The target is the thiamine biosynthesis protein ThiS from Campylobacterota.

Target sequence: MNIIINGVEKQFEKNDSIDKILKILCINSEIMAVSINMNIIKKDMWQTYKLKSGDKIEFLEFVGGG

Starting minibinder sequence: SMRDEALLLALPFQILAREGLKEREVRRLAEKLEGQSEEVLEIARNMARSSGSKTGRAFLALVEYVMAKKKGRAKETFEEVLEEARRLVQ

Modelled complex:
Amino acid sequence: MNIIINGVEKQFEKNDSIDKILKILCINSEIMAVSINMNIIKKDMWQTYKLKSGDKIEFLEFVGGG
Amino acid sequence: SMRDEALLLALPFQILAREGLKEREVRRLAEKLEGQSEEVLEIARNMARSSGSKTGRAFLALVEYVMAKKKGRAKETFEEVLEEARRLVQ
Repeated sequence: MNIIINGVEKQFEKNDSIDKILKILCINSEIMAVSINMNIIKKDMWQTYKLKSGDKIEFLEFVGGG
Repeated sequence: SMRDEALLLALPFQILAREGLKEREVRRLAEKLEGQSEEVLEIARNMARSSGSKTGRAFLALVEYVMAKKKGRAKETFEEVLEEARRLVQ
């Protein structure tokens, strides 16, 4: 599954969640906003939201540290 | 929510910053910011101020420009603010 993260294409497993992707990318837990295709995805959906190939994730870098 | 409204302004700015802060697109975002309530703008400002990132500082410059402009108190032109924002994201 090809996902575009902050403008960079990366490969993940079909059922990788947003939470899993954060861990794989070593992004600290203080990310406060995630957008998928310009729609804000609330933190309580980060484990269950179903990503598909071609999705554009934007981790909002200036909402949290790092 | 008002936090979500502020995030929907911050997210386009992050994308534009990655693409080089093209003048027409940043002007359009500034117009959208100008149309927001004081409360939404204050949340956007606080969000950007607390960040510490280059993109956050650049967005802060734009939000503060818009807030000052709405009160008739802008000390910089849009072009000066855009140039500062471009410098900050490098």

All structures and binding outcomes here are computed predictions, with no experimental measurements behind them.

The first variant makes the binder substitutions I15W and R18L, and is expected to reduce affinity sharply. In the starting design, both positions face the target from helix 1. I15 rests against target M38 and E58, while R18 forms a salt bridge with E58, lies against target N6 and G7, and hydrogen-bonds to the N6 backbone. The variant has no reliable bound model. Leucine cannot supply arginine's polar interactions, and tryptophan may crowd its neighbours, so either could be responsible. The starting design remains the parent sequence, meaning the best design so far, on which each new variant is built.

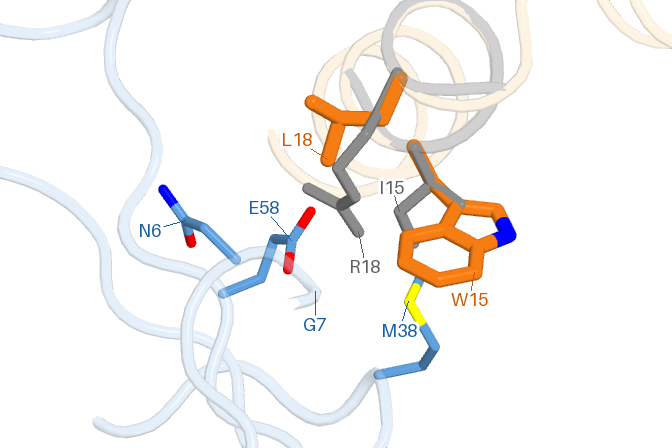
I15W and R18L are laid onto the parent's pose near target N6, G7, M38 and E58, with old side chains gray, new ones orange and target residues blue. Only one of the repeated predictions is pictured each time, with dashes for its possible hydrogen bonds; a bond that most other predictions lack is treated as absent in the text.

L7W with L11N, both in binder helix 1, is also expected to reduce affinity greatly. In the parent sequence, L7 contacts target A33 and I40, and L11 sits among target S35, I40, E58 and L60. The new side chains cannot be placed with confidence. Asparagine is plausibly too short and polar to cover this largely nonpolar patch, although the bulk of W7 may also contribute.

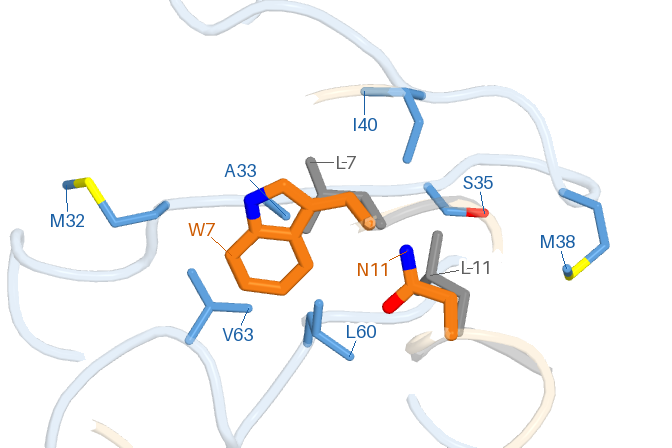
L7W and L11N are overlaid on the parent's pose beside target A33, S35, I40 and L60.

Combining A10M and Q14M in helix 1 is expected to reduce affinity. Binder A10 and Q14 both lie against target L60 and F62, and Q14 also hydrogen-bonds to the backbone of target F59 and E61. Methionine has similar reach to glutamine but lacks the amide that makes those bonds. That loss is a possible cause, though the variant's binding geometry is uncertain and the substitutions are not tested separately.

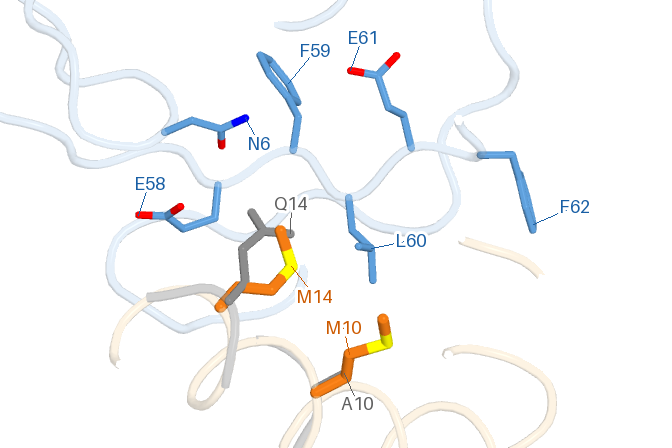
Q14M and A10M are shown with target F59, L60, E61 and F62.

For L11Q with F59D, the prediction is a large reduction in affinity. Binder L11 normally covers the target strands around I40 and L60, and the binder's own F59, in helix 4, meets target F62. No dependable complex emerges for the variant. Both substitutions replace a hydrophobic contact with a group that is costly to remove from water, which probably explains the decline.

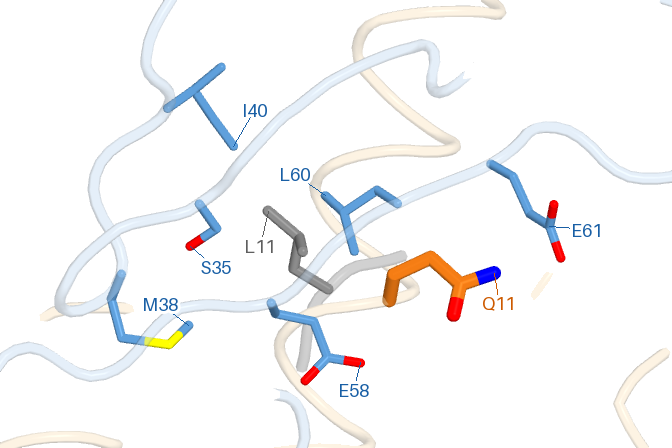
L11Q is shown among target S35, M38, I40, E58 and L60.

The variant carrying L11R and A48I is expected to reduce affinity substantially. Arginine brings a charge to the spot where binder L11 meets target I40 and L60, while A48, in binder helix 3, only grazes target F62. Although target E58 is nearby, there is no trustworthy pose to support a new salt bridge. The results with asparagine, glutamine and arginine suggest that position 11 prefers a nonpolar residue, but each comes with another substitution.

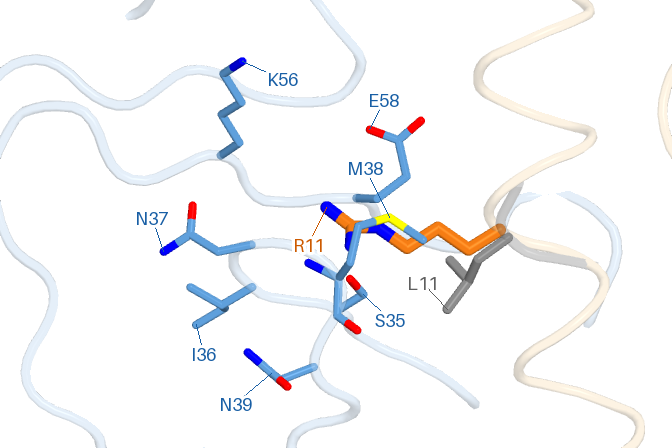
L11R is placed on the parent's pose near target S35, M38 and E58.

With A10W and R18T in helix 1, affinity is expected to fall steeply. Binder A10 lies against target L60 and F62, and whether tryptophan fits there is unclear because the variant cannot be docked convincingly. Threonine is short and neutral, so it cannot reproduce the salt bridge from binder R18 to target E58. Losing that arginine is a plausible cause shared with the R18L variant.

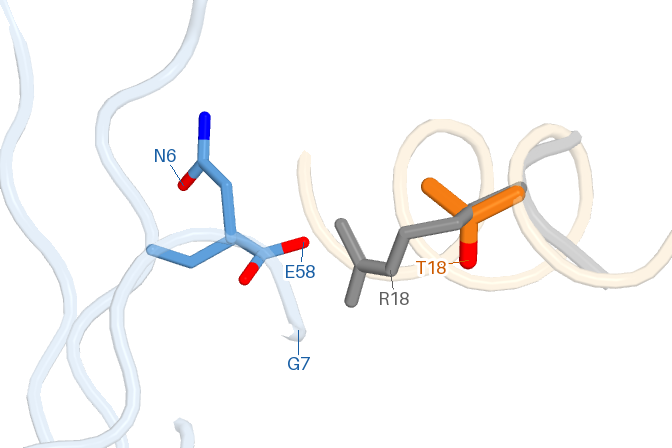
R18T is overlaid on the parent's pose next to target N6, G7 and E58.

Q14I together with R18Q is expected to reduce affinity by a wide margin. In the parent sequence, these helix 1 residues bond to the target backbone at F59, E61 and N6, and R18 pairs with target E58. The variant's contacts are unresolved, but isoleucine has no side-chain hydrogen-bond donor and glutamine has no charge. The pair probably removes much of the polar attachment at this end of the helix.

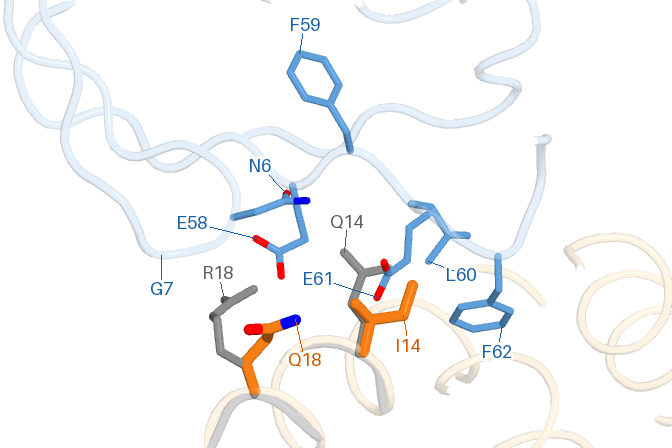
Q14I and R18Q are laid onto the parent's pose with target N6, E58, F59 and E61.

Pairing I15Y with G56F is expected to reduce affinity. Binder I15 contacts target M38 and E58, whereas G56, in binder helix 4, makes only glancing contact with target F62. Aromatic rings need more room at both positions and might disturb how the helices sit. Without a reliable bound structure, that explanation remains tentative.

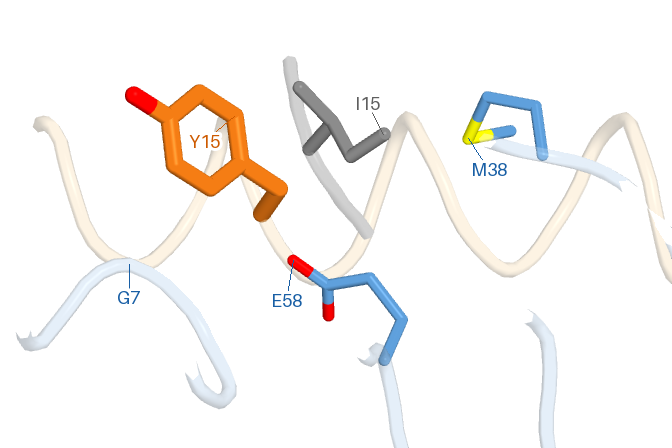
I15Y is shown beside target G7, M38 and E58.

A10Y and I15N, both in helix 1, lead to a large predicted loss of affinity. Tyrosine adds a ring and a hydroxyl where binder A10 meets target L60 and F62, and asparagine puts an amide where binder I15 meets target M38 and E58. The added polarity may suit these contacts poorly, but the model gives no firm placement for either residue.

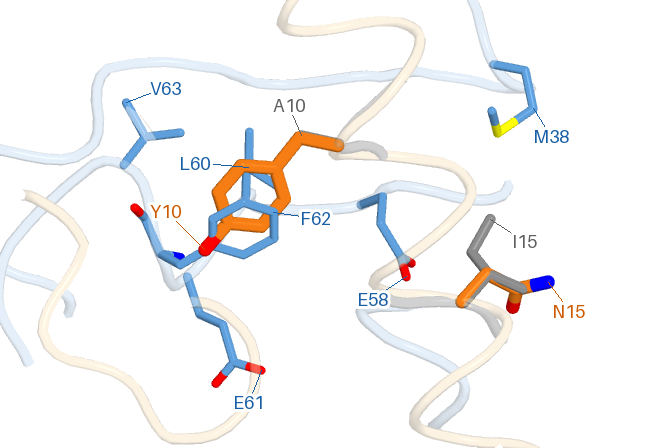
I15N and A10Y are superimposed on the parent's pose near target M38, E58, L60 and F62.

Introducing I15K and E76L is expected to reduce affinity. Binder E76 lies in a loop with no persistent target contact, so the direct change at the interface is the replacement of I15 beside target M38 and E58. Lysine could in principle pair with E58, but no credible pose shows this, and an indirect effect of E76L cannot be excluded. The starting design is still the parent sequence.

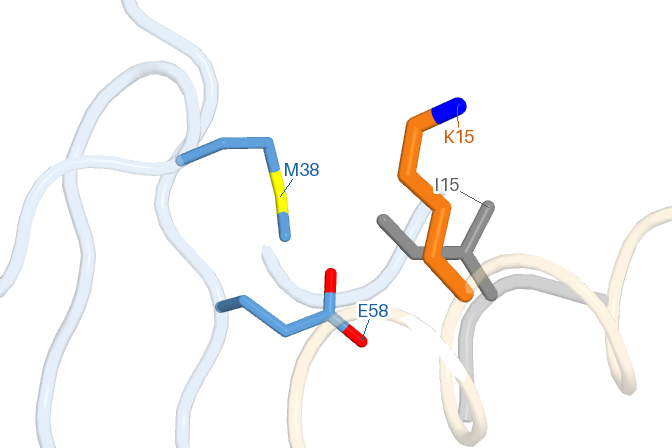
I15K is shown with target M38 and E58.

The helix 1 combination A10F and Q14R is expected to enhance affinity. Binder R14 keeps glutamine's hydrogen bond to the target F59 backbone and its contact with L60. It gives up target E61 and F62, and gains a hydrogen bond to N6 and a salt bridge with E58. Binder F10 stays against target L60 but also leaves F62, showing that a ring can be accommodated here.

Elsewhere, binder L8, M47 and S50 gain contacts with target M38, M32 and F62, respectively. Binder L11 loses target S35, and binder I15 loses target M38 and E58. The new charge pair is an attractive explanation, although its effect cannot be separated from that of F10. Both substitutions enter the parent sequence.

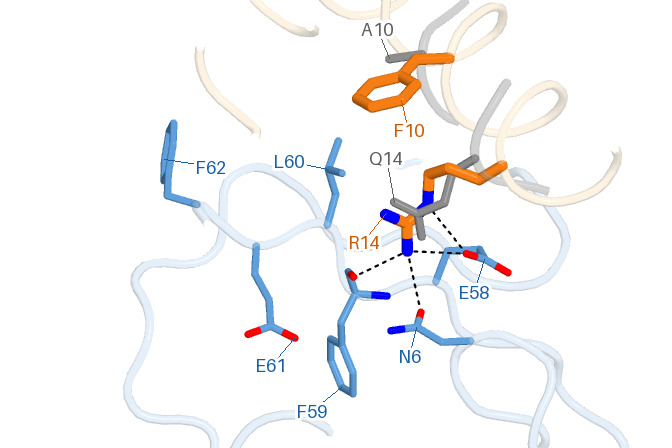
Q14R and A10F are shown with target N6, E58, F59, L60 and F62.

On this background, L11I with M47L is expected to enhance affinity greatly. Binder L11 now contacts only target M38, whereas I11 reaches M38, E58 and L60. In helix 3, L47 preserves methionine's contact with target M32, and binder L7 and F10 also come to rest against M32. These substitutions change shape while staying hydrophobic, and together they appear to give a closer fit to the target strands. Both are carried forward.

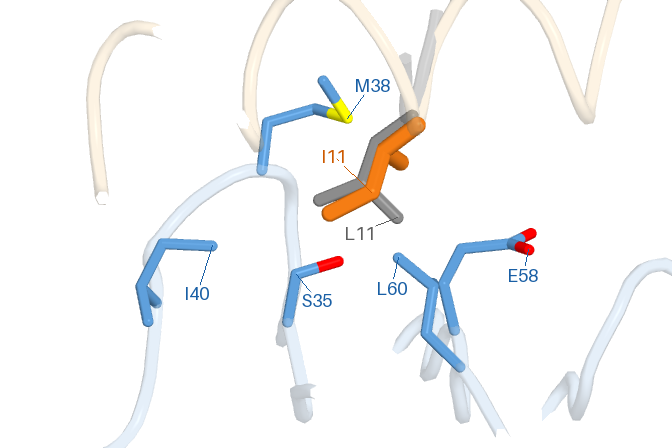
L11I is shown among target S35, M38, I40, E58 and L60.

The single substitution P12K is expected to enhance affinity. Binder P12 sits against target M38, which lysine hardly reaches. A hydrogen bond from binder R3 to the target M32 backbone disappears, as does the contact between binder I11 and target L60, so the contacts do not explain the gain. Proline lacks the backbone NH needed for regular helical hydrogen bonding, and replacing it may stabilize helix 1. K12 joins the parent sequence.

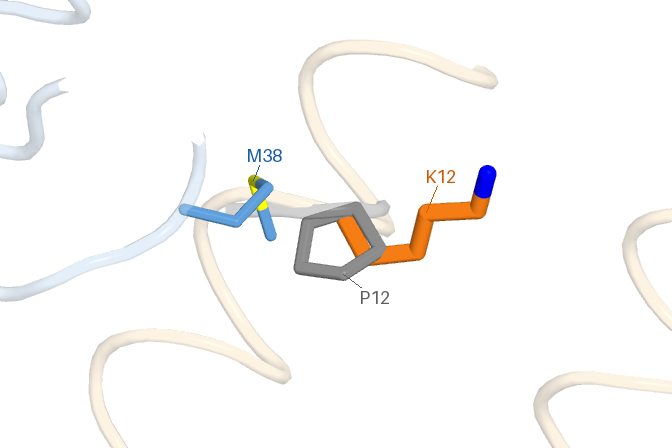
P12K is shown next to target M38.

R14Y combined with L47I is expected to reduce affinity. Binder Y14 still touches target L60, but loses arginine's salt bridge with E58 and its hydrogen bonds to N6 and the F59 backbone. Binder I47 maintains contact with target M32, and binder R18 gains a hydrogen bond to the N6 backbone. The lost polar interactions at position 14 seem the likelier cause, though the change in helix 3 may contribute. Neither substitution is kept.

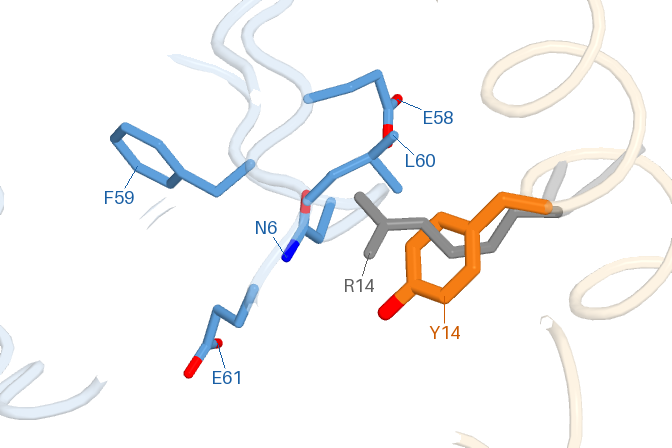
R14Y is shown with target N6, E58, F59 and L60.

With E25S and A85M, predicted affinity is essentially unchanged. These binder positions lie in helices 2 and 5, and neither makes a lasting contact with the target before or after substitution. That presumably explains why removing a charge and enlarging a side chain have so little combined effect. The parent sequence retains E25 and A85.

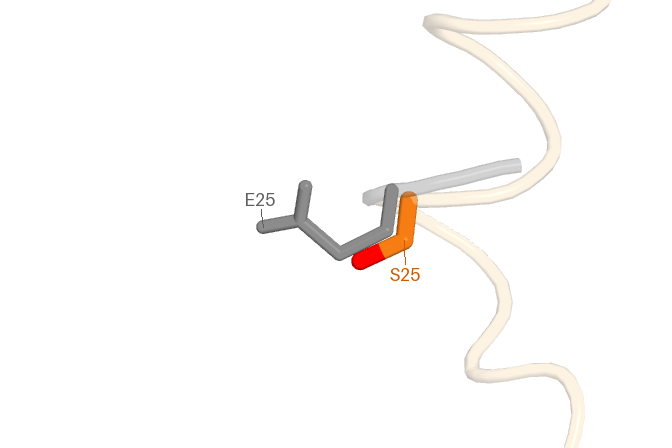
E25S is shown with no target residue close enough to be drawn.

R18A on its own is expected to reduce affinity sharply. Binder R18 lies against target N6 and forms a salt bridge with E58, while alanine makes no sustained contact. Binder I11 regains target L60, but that does not compensate. This variant isolates position 18 and supports the inference that its long, positively charged side chain matters even when R14 is available to pair with E58. R18 stays.

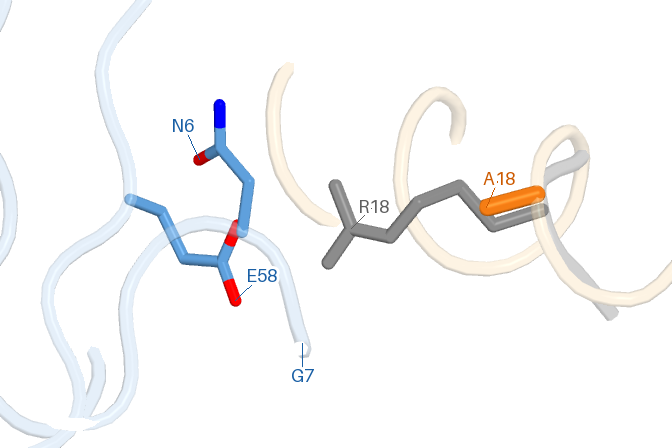
R18A is shown near target N6, G7 and E58.

K12L is expected to leave affinity about where it is. Like lysine, leucine at this helix 1 position only brushes target M38. Since a charged and a hydrophobic residue perform alike, the earlier gain from P12K more likely reflects the removal of proline than the addition of a charge. The parent sequence keeps K12.

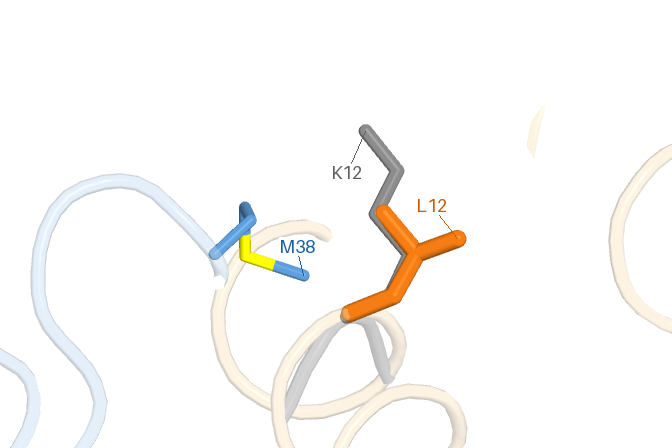
K12L is shown beside target M38.

The best design overall carries A10F, L11I, P12K, Q14R and M47L. It has a confidently modelled interface and is expected to bind much more strongly than the starting design.

Final sequence: SMRDEALLLFIKFRILAREGLKEREVRRLAEKLEGQSEEVLEIARNLARSSGSKTGRAFLALVEYVMAKKKGRAKETFEEVLEEARRLVQ

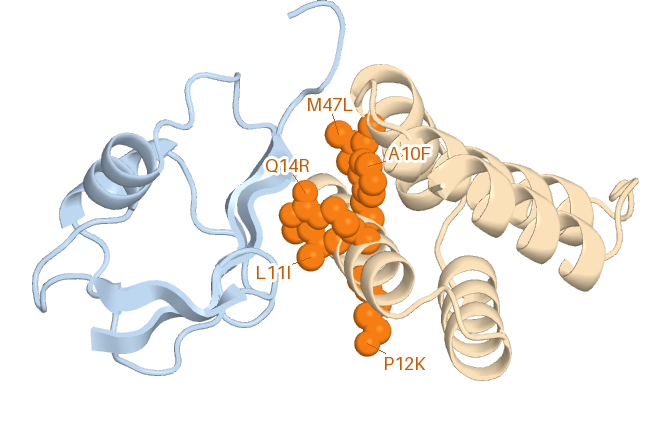
The whole final complex shows the target in pale blue and the binder in pale orange, with side chains that differ from the start as orange spheres.

The predictions favor a binder that lays a hydrophobic helical face across the strands of ThiS. Binder L7 covers target M32, A33 and I40, L8 meets M38 and I40, F10 spans M32 and L60, and I11 contacts M38 and E58. From helix 3, binder L47 adds to the packing around M32. Aliphatic residues suit these positions, with phenylalanine accommodated at 10, although the gains there come from paired substitutions. Around this core, binder D4 touches target I40, binder I15 touches target E58, and binder S51 and S53 meet target V63, with S51 making a backbone hydrogen bond.

Beside the hydrophobic face, the predictions favor arginines at binder positions 14 and 18. Both pair with target E58 and contact N6, and R14 also bonds to the target F59 backbone. The evidence is most direct for R18. Position 12 appears to need only a helix-compatible residue, with lysine and leucine serving about equally well. The predictions argue against proline at 12 and against short or neutral replacements at 18. Less directly, because these changes come in pairs, they also disfavor polar or charged residues at 11, hydrophobic or aromatic residues at 14, and aromatic or polar replacements for I15.